# Shaping a nanobody against Hcp

Our target was Hcp, the protein that forms the tube of the bacterial type VI secretion system. The site was a patch of loops bordered by strands and short helices, and the binder was a 120-residue nanobody. Nothing was tested at the bench: all structures and binding outcomes were computed.

The target sequence: MAVDMFLDIEGEIKGESQDDKHKDEIDVLAWSWGMSQSGSFHVGGGGGAGKANFQDISVTKWIDAASPILMLYCANGDHFNKATLTVRKAGKKPLEYMIVEMKKVLVTSVSTGGSGGEDRLTENISLNFAEVEVKYKEQKADGSGGPVKGFKWNIPVNKGSSS

The starting nanobody: QVQLQESGGGLVQPGGSLRLSCAASGLTIIGKLMSWYRQAPGKERELVATTNSSGGSIQYADSVKGRFTISRDNAKNTVSLQMNSLKPEDTAVYYCNLFFRGYDGLYDYWGQGTQVTVSS

This is the structural model for those sequences.
């Protein structure tokens, strides 16, 4: 496969990954995330000072050992400190070129199901967070890692930085 | 109004121990993510320890693992940090943090901090 993707959740929520560097993490099949900014100067209490809208991150995963615990956290509203999504280029020189780190995290949805005839069933989860950091590592022509570019944001205080 | 009051800081020699306490008022800590952060002069604030309501998510910074223990007492509405084998690099202002997702948004409360100084 061209990429391997893993979700690490701090604490008791463990998946079934057999990867040497990501053992017991959640194997990720797909993910999506988005953010937007209001462009209106006349909405709310001030022109040009709108807040960014951060979507929950959506993750598609196999139904695995993490599934019942994720359901519990969603049902009871408990939090965990950190979740890390890692995207790795597969091959002879694996490169973890994109990392999304979320802090102060809540499971906001678990959508699970299946049909007859499927070998492995999947589910989707959504994660809400108070803080996010995205790191991207450039890939050099020889396949080694280049400079890291980053973005971080603290939603409750509406502040961030880049690097 | 929500308030977090830290106590238990002070001056201690290397190898000593301190126990920090954070008393919450204005809301219960049940259902909340409770954390200790610290900030040394000229450095960014860093997470030291955190525990969720169930105890299923407890995490420590690598620099304090095995020396510090976070605990919570939901009946007394307090969270504590037991700090053993203190080192000069543990010198910082220590902050209590209370976080949760409420119905209408995210809530992130901070105490005023307590100074911990480790020197011979």
């Amino acid at each position: 496969m061209a990429v391997d993707m893993f979700l690490d959740i701090e604490g008791e929520i463990k998946g079934e990954s057999q990867d040497d560097k990501h053992k017991d993490e959640i194997d990720v099949l797909a993910w999506s995330w988005g953010m937007s900014q209001s462009g209106s100067f006349h909405v709310g209490g001030g022109g040009g000072a709108g807040k960014a809208n951060f979507q929950d991150i959506s993750v598609t995963k196999w139904i695995d050992a993490a599934s019942p615990i994720l359901m519990l956290y969603c049902a009871n509203g408990d939090h965990f400190n950190k979740a890390t999504l890692t995207v790795r280029k597969a091959g002879k020189k694996p490169l973890e070129y994109m990392i999304v780190e979320m802090k102060k995290v809540l499971v906001t949805s678990v959508s699970t199901g299946g049909s007859g005839g499927e070998d492995r069933l999947t589910e989707n989860i959504s994660l809400n967070f108070a803080e996010v950091e995205v790191k991207y590592k450039e890939q050099k022509a020889d396949g080694s890692g280049g400079p890291v570019k980053g973005f971080k944001w603290n939603i409750p205080v509406n502040k961030g930085s880049s690097s | 109004q929500v308030q977090l009051q830290e106590s238990g800081g002070g001056l201690v020699q290397p190898g000593g121990s301190l126990r920090l306490s954070c008393a919450a008022s204005g809301l219960t800590i049940i259902g909340k993510l409770m954390s200790w952060y610290r900030q040394a002069p000229g450095k960014e604030r860093e997470l030291v320890a955190t525990t969720n309501s169930s105890g299923g998510s407890i995490q420590y910074a690598d620099s304090v693992k095995g020396r510090f223990t976070i605990s919570r007492d939901n009946a007394k509405n307090t969270v504590s940090l037991q700090m053993n084998s203190l080192k000069p690099e543990d010198t910082a202002v220590y902050y209590c943090n209370l976080f949760f997702r409420g119905y209408d948004g995210l809530y992130d409360y901070w105490g005023q901090g307590t100074q911990v100084t480790v020197s011979s």

Numbering runs sequentially along each chain, not by an antibody scheme. At the outset, the binder's CDR2 lay along the target's Glu10 to Glu12 and Asp78 to Asn81, while CDR1 and CDR3 met target His79 and Lys104. Each trial mutated the incumbent, the best binder so far.

## 1. Positions 57 and 101

We began with serine 57 to threonine and arginine 101 to lysine, and predicted affinity fell sharply. In CDR2, Ser57 had rested against target Phe80. In CDR3, Arg101 had hydrogen-bonded to target His79 and Asn128 and touched target Leu106. Both changes looked conservative, yet the variant had no reliable pose, and neither could be blamed alone.

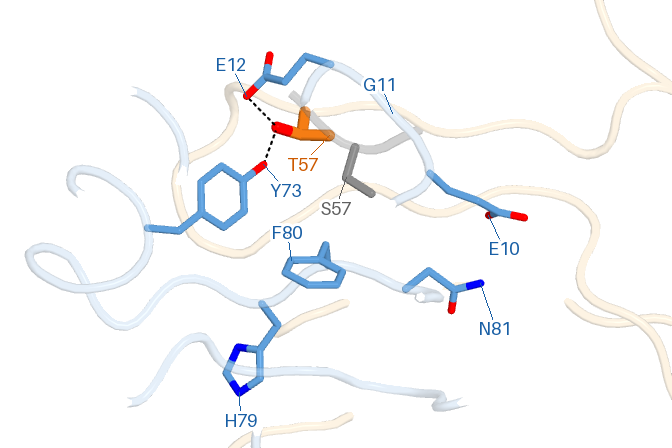
Serine 57 to threonine near target Phe80 and Asn81, with the old side chain gray, the new one orange and target residues blue. Only one of the repeated predictions is pictured each time, with dashes for its possible hydrogen bonds; some don't hold up in repeat predictions, and the text doesn't count them.

## 2. Positions 54 and 57

The binder with serine 54 to tyrosine and serine 57 to phenylalanine was predicted to underperform the incumbent badly. Ser54 had hydrogen-bonded to target Asp78 through both backbone and side chain. No convincing complex emerged; perhaps aromatic rings crowded a loop where small serines had fitted.

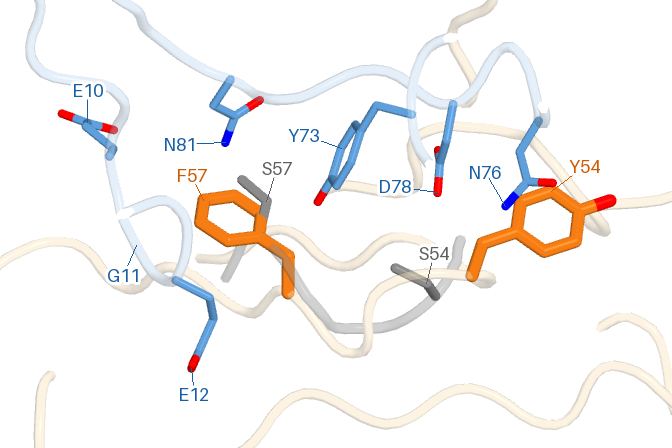
Serine 54 to tyrosine and serine 57 to phenylalanine, with target Tyr73, Asp78 and Asn81.

## 3. Position 100

With phenylalanine 100 to tyrosine, the nanobody was expected to rank alongside the incumbent as a binder. Either ring only grazed target His79, so the added hydroxyl apparently had little to do. The incumbent stayed.

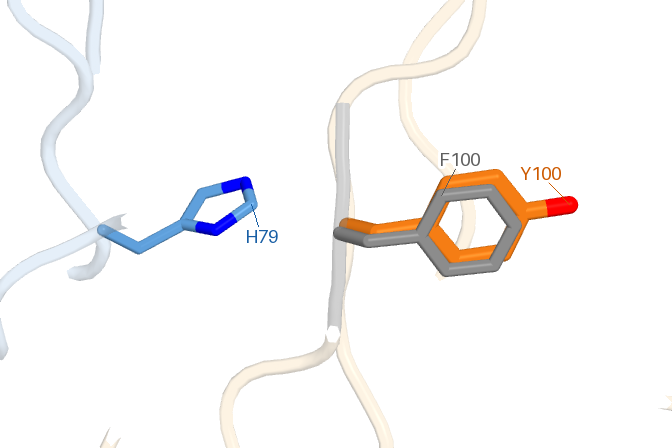
Phenylalanine 100 to tyrosine beside target His79.

## 4. Positions 33 and 50

Given leucine 33 to phenylalanine and threonine 50 to asparagine, the binder was expected to associate with Hcp far less readily. Leu33, in CDR1, had nestled against target His79 and Lys104, and Thr50, in CDR2, against target Asn81. The variant could not be placed with confidence, possibly because the larger ring or the reshaped polar side chain spoiled that fit.

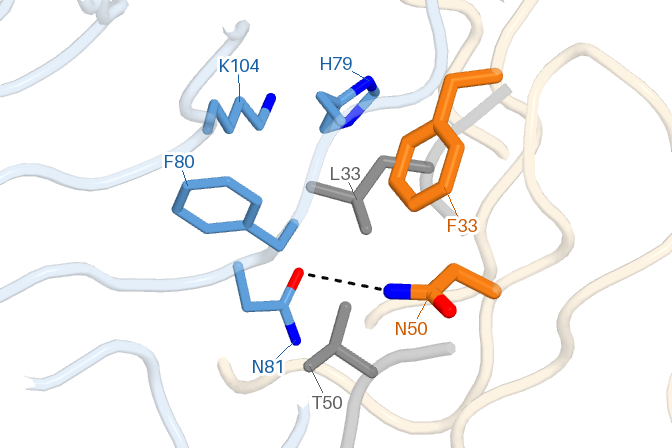
Leucine 33 to phenylalanine and threonine 50 to asparagine, with target His79, Asn81 and Lys104.

## 5. Positions 53 and 57

With serine 53 to alanine and serine 57 to tyrosine in place, the modelled binder fell far short of the incumbent and had no dependable pose. Ser53 had held target Asp78 through its backbone, which alanine could also offer. That made bulk near target Phe80 a plausible suspect, though an untested one.

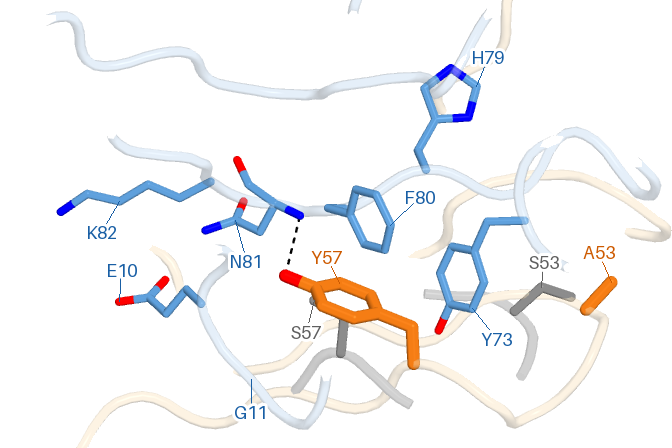
Serine 53 to alanine and serine 57 to tyrosine, with target His79, Phe80 and Asn81.

## 6. Position 56

Once glycine 56 to methionine was in the sequence, predicted affinity was essentially unchanged. Gly56 had made a backbone-to-backbone hydrogen bond with target Glu12; methionine instead lay against target Leu72 and Tyr73. Hydrophobic packing may have compensated for the lost bond, but the incumbent remained.

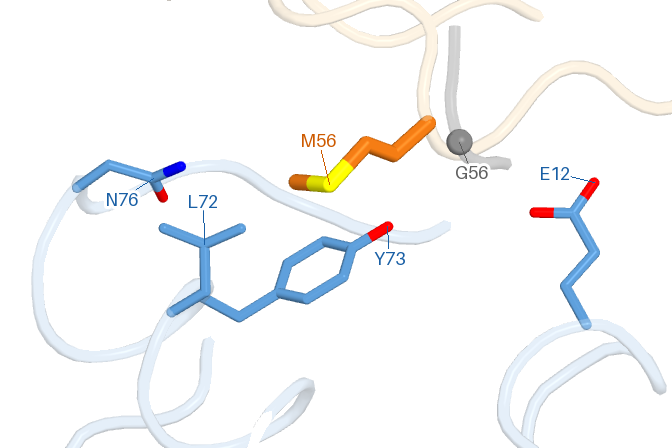
Glycine 56 to methionine, with target Glu12, Leu72 and Tyr73.

## 7. Position 56 again

The binder with glycine 56 to aspartate was computed to trail the incumbent by a wide margin, with no trustworthy pose. Since methionine had been tolerated, size alone seemed a poor explanation. More likely, a carboxylate was unwelcome beside the target's negatively charged Glu12.

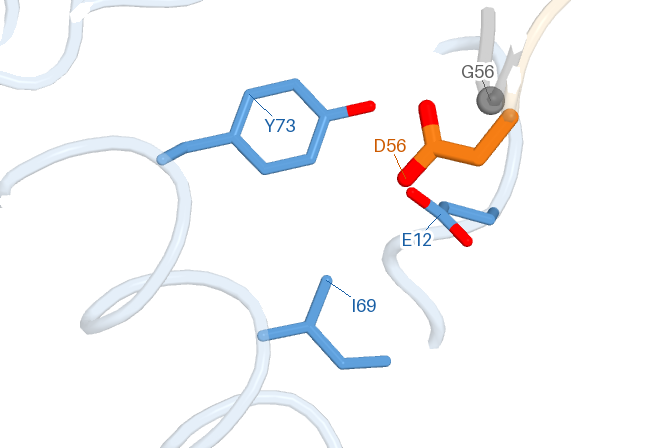
Glycine 56 to aspartate, laid onto the earlier pose near target Glu12, Ile69 and Tyr73.

## 8. Positions 31 and 101

With glycine 31 to asparagine and arginine 101 to asparagine, the nanobody was predicted to rank above the incumbent as a binder, and replaced it. Gly31, in CDR1, had merely brushed target His79. Asn31 hydrogen-bonded to the backbone of target Asn76, packed against Gly77, and bonded to His79 through its own backbone. Asn101 kept the arginine's partners.

Elsewhere, binder Thr50 and Ser57 gained hydrogen bonds to target Asn81, while binder Asn97 lost its bond to target Lys104. The richer CDR1 contacts offered one explanation, but neither mutation was tried alone.

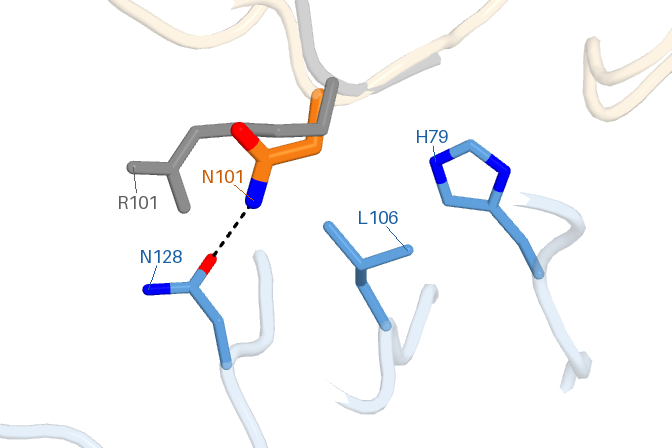
Arginine 101 to asparagine, with target His79, Leu106 and Asn128.

## 9. Positions 33 and 99

Carrying leucine 33 to glutamate and phenylalanine 99 to methionine, the binder was predicted to engage Hcp much less readily. Leu33 and the CDR3 residue Phe99 had both covered target His79 and Lys104, with Phe99 also reaching Ala130. No credible pose survived. Although glutamate could in principle pair with lysine, this patch seemed to prefer the original hydrophobic pair.

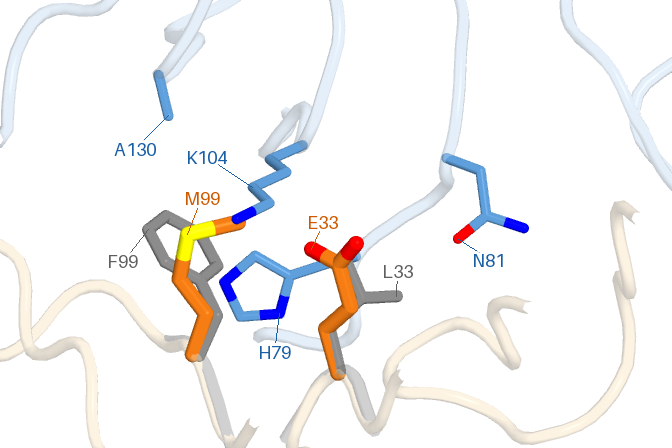
Leucine 33 to glutamate and phenylalanine 99 to methionine, laid onto the earlier pose near target His79, Lys104 and Ala130.

## 10. Position 106

With leucine 106 to tyrosine in place, the binder outperformed the incumbent in the prediction and took over. This CDR3 leucine had touched target Ala130, Ile155 and Pro156. Tyrosine kept those contacts, added packing against Phe129, and hydrogen-bonded to Asn128 and the Phe129 backbone, although binder Phe99 slipped off target His79. A ring with a polar tip apparently suited a hydrophobic patch edged by a strand's polar groups.

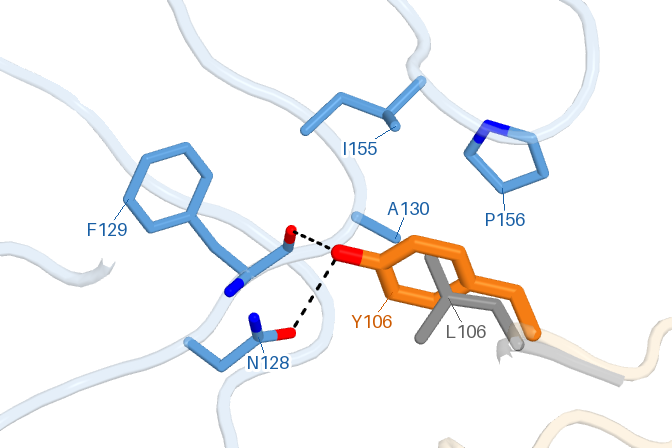
Leucine 106 to tyrosine, with target Asn128, Phe129, Ala130, Ile155 and Pro156.

## 11. Positions 53 and 57 again

Once serine 53 to arginine and serine 57 to threonine were introduced, expected affinity was lower. Arg53 kept the backbone bond to target Asp78 and added packing against Asn76 and Asp78. Thr57, however, made no lasting contact, whereas serine had touched target Phe80 and bonded to the Asn81 backbone. That loss may have outweighed the added packing.

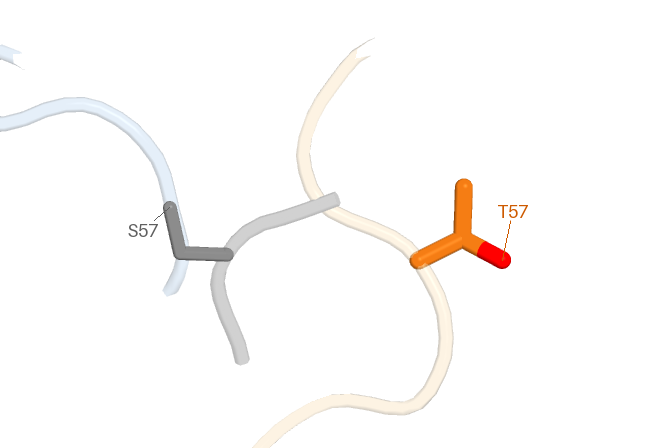
Serine 57 to threonine, with the old binder laid onto the new pose and no target residue near enough to draw.

## 12. Positions 57 and 106

The binder with serine 57 to proline and tyrosine 106 to serine was predicted to be far weaker than the incumbent, and its placement was uncertain. Proline removed the hydroxyl and backbone NH near target Asn81, while serine was presumably too short to span target Asn128 to Pro156. Either could have been costly.

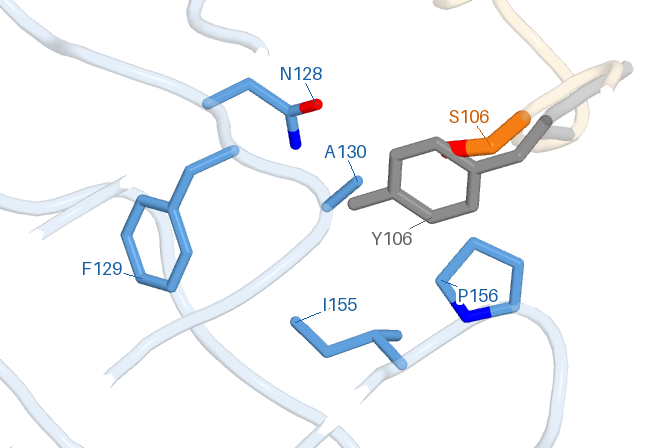
Tyrosine 106 to serine, with target Asn128, Phe129, Ala130, Ile155 and Pro156.

## 13. Positions 100 and 101

With phenylalanine 100 to tyrosine and asparagine 101 to arginine, the nanobody was predicted to bind better than the incumbent, and both mutations were kept. Tyr100 still only skimmed target His79. The restored Arg101 retained the backbone bond to His79 and packing against target Leu106, but now leaned on Asn128 rather than hydrogen-bonding to it. These contacts did not explain the gain.

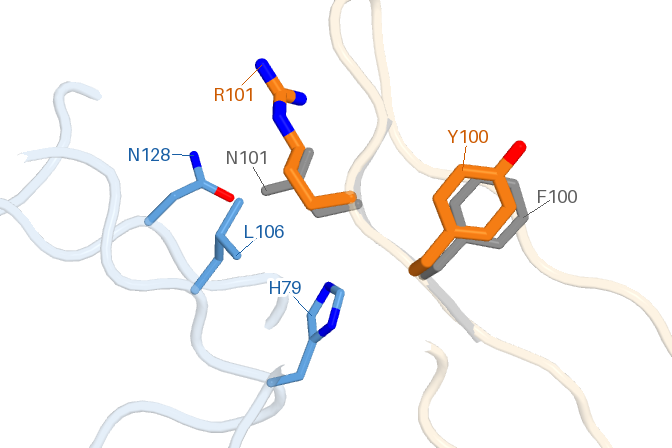
Phenylalanine 100 to tyrosine and asparagine 101 to arginine, with target His79, Leu106 and Asn128.

## 14. Positions 33 and 99 again

With leucine 33 to lysine and phenylalanine 99 to leucine, modelled association became far less favorable, and no firm pose was found. Both original residues had lain against target Lys104. The new lysine may have repelled it, while leucine may have covered Lys104 and Ala130 less well than the ring had.

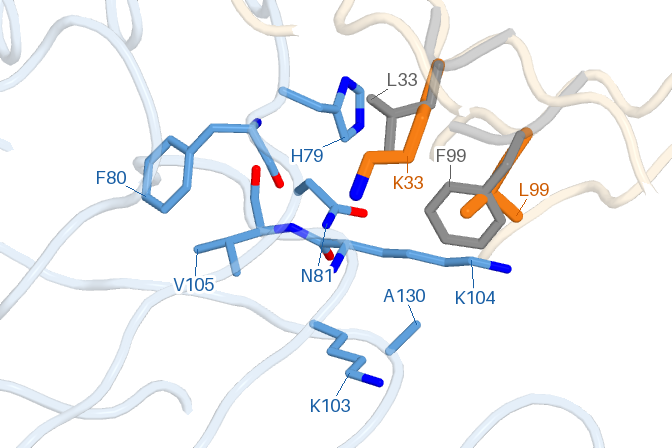
Leucine 33 to lysine and phenylalanine 99 to leucine, laid onto the earlier pose near target His79, Lys104 and Ala130.

## 15. Position 106 again

With tyrosine 106 to aspartate in place, the binder was predicted to underperform the incumbent severely. Aspartate abandoned the tyrosine's partners, instead touching target Val157 and making backbone bonds with Asn158 and Lys159. Binder Ser54 and Arg101 gained hydrogen bonds, while Asn31 lost its packing against target Asp78. The new bonds apparently could not replace a ring covering the hydrophobic patch.

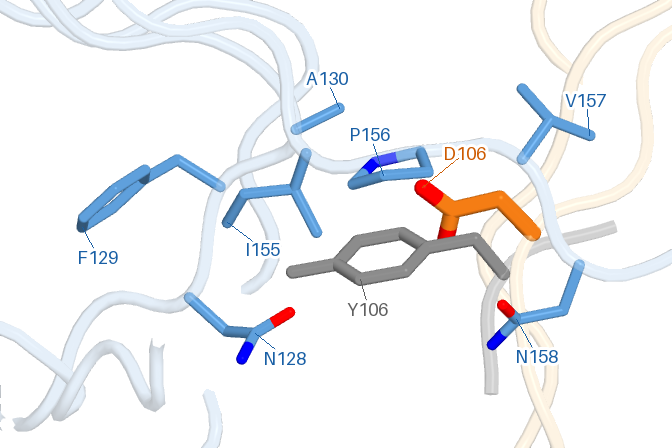
Tyrosine 106 to aspartate, with the target's Asn128 to Ala130 and Ile155 to Asn158.

## What the predictions favor

The best design came from trial 13 and differed from the start by glycine 31 to asparagine, phenylalanine 100 to tyrosine and leucine 106 to tyrosine. It was predicted to bind far better than the start, with moderate confidence in its interface.

The final sequence: QVQLQESGGGLVQPGGSLRLSCAASGLTIINKLMSWYRQAPGKERELVATTNSSGGSIQYADSVKGRFTISRDNAKNTVSLQMNSLKPEDTAVYYCNLFYRGYDGYYDYWGQGTQVTVSS

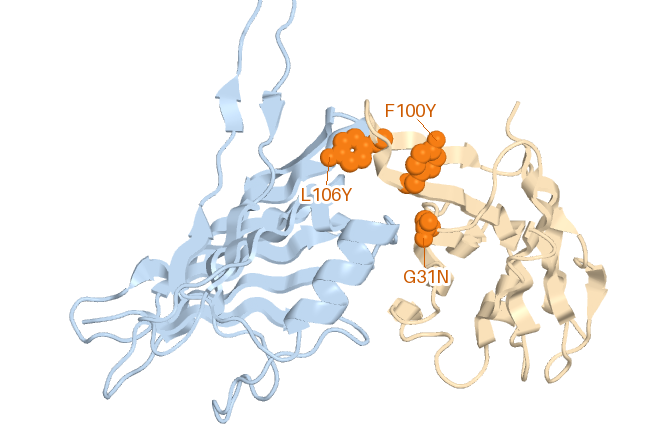
The final complex, with the target pale blue, the binder pale orange and side chains that differ from the start as orange spheres.

The predictions favored tyrosine at binder position 106, covering target Ala130, Ile155 and Pro156 while hydrogen-bonding to the neighboring strand. They also favored hydrophobic Leu33 and Phe99 against target Lys104, and a compact, polar CDR2, with Asn52, Ser53, Ser54 and Ser57 following the target's Asp78 to Asn81 loop. Binder Asn31 bonded to the target's Asn76 and His79, and position 101 held His79 through its backbone as either arginine or asparagine.

The clearest thing to avoid was aspartate at binder position 56 or 106. Every variant that replaced Leu33, Phe99 or Ser57 also fared worse in the predictions, although those mutations always came paired with another.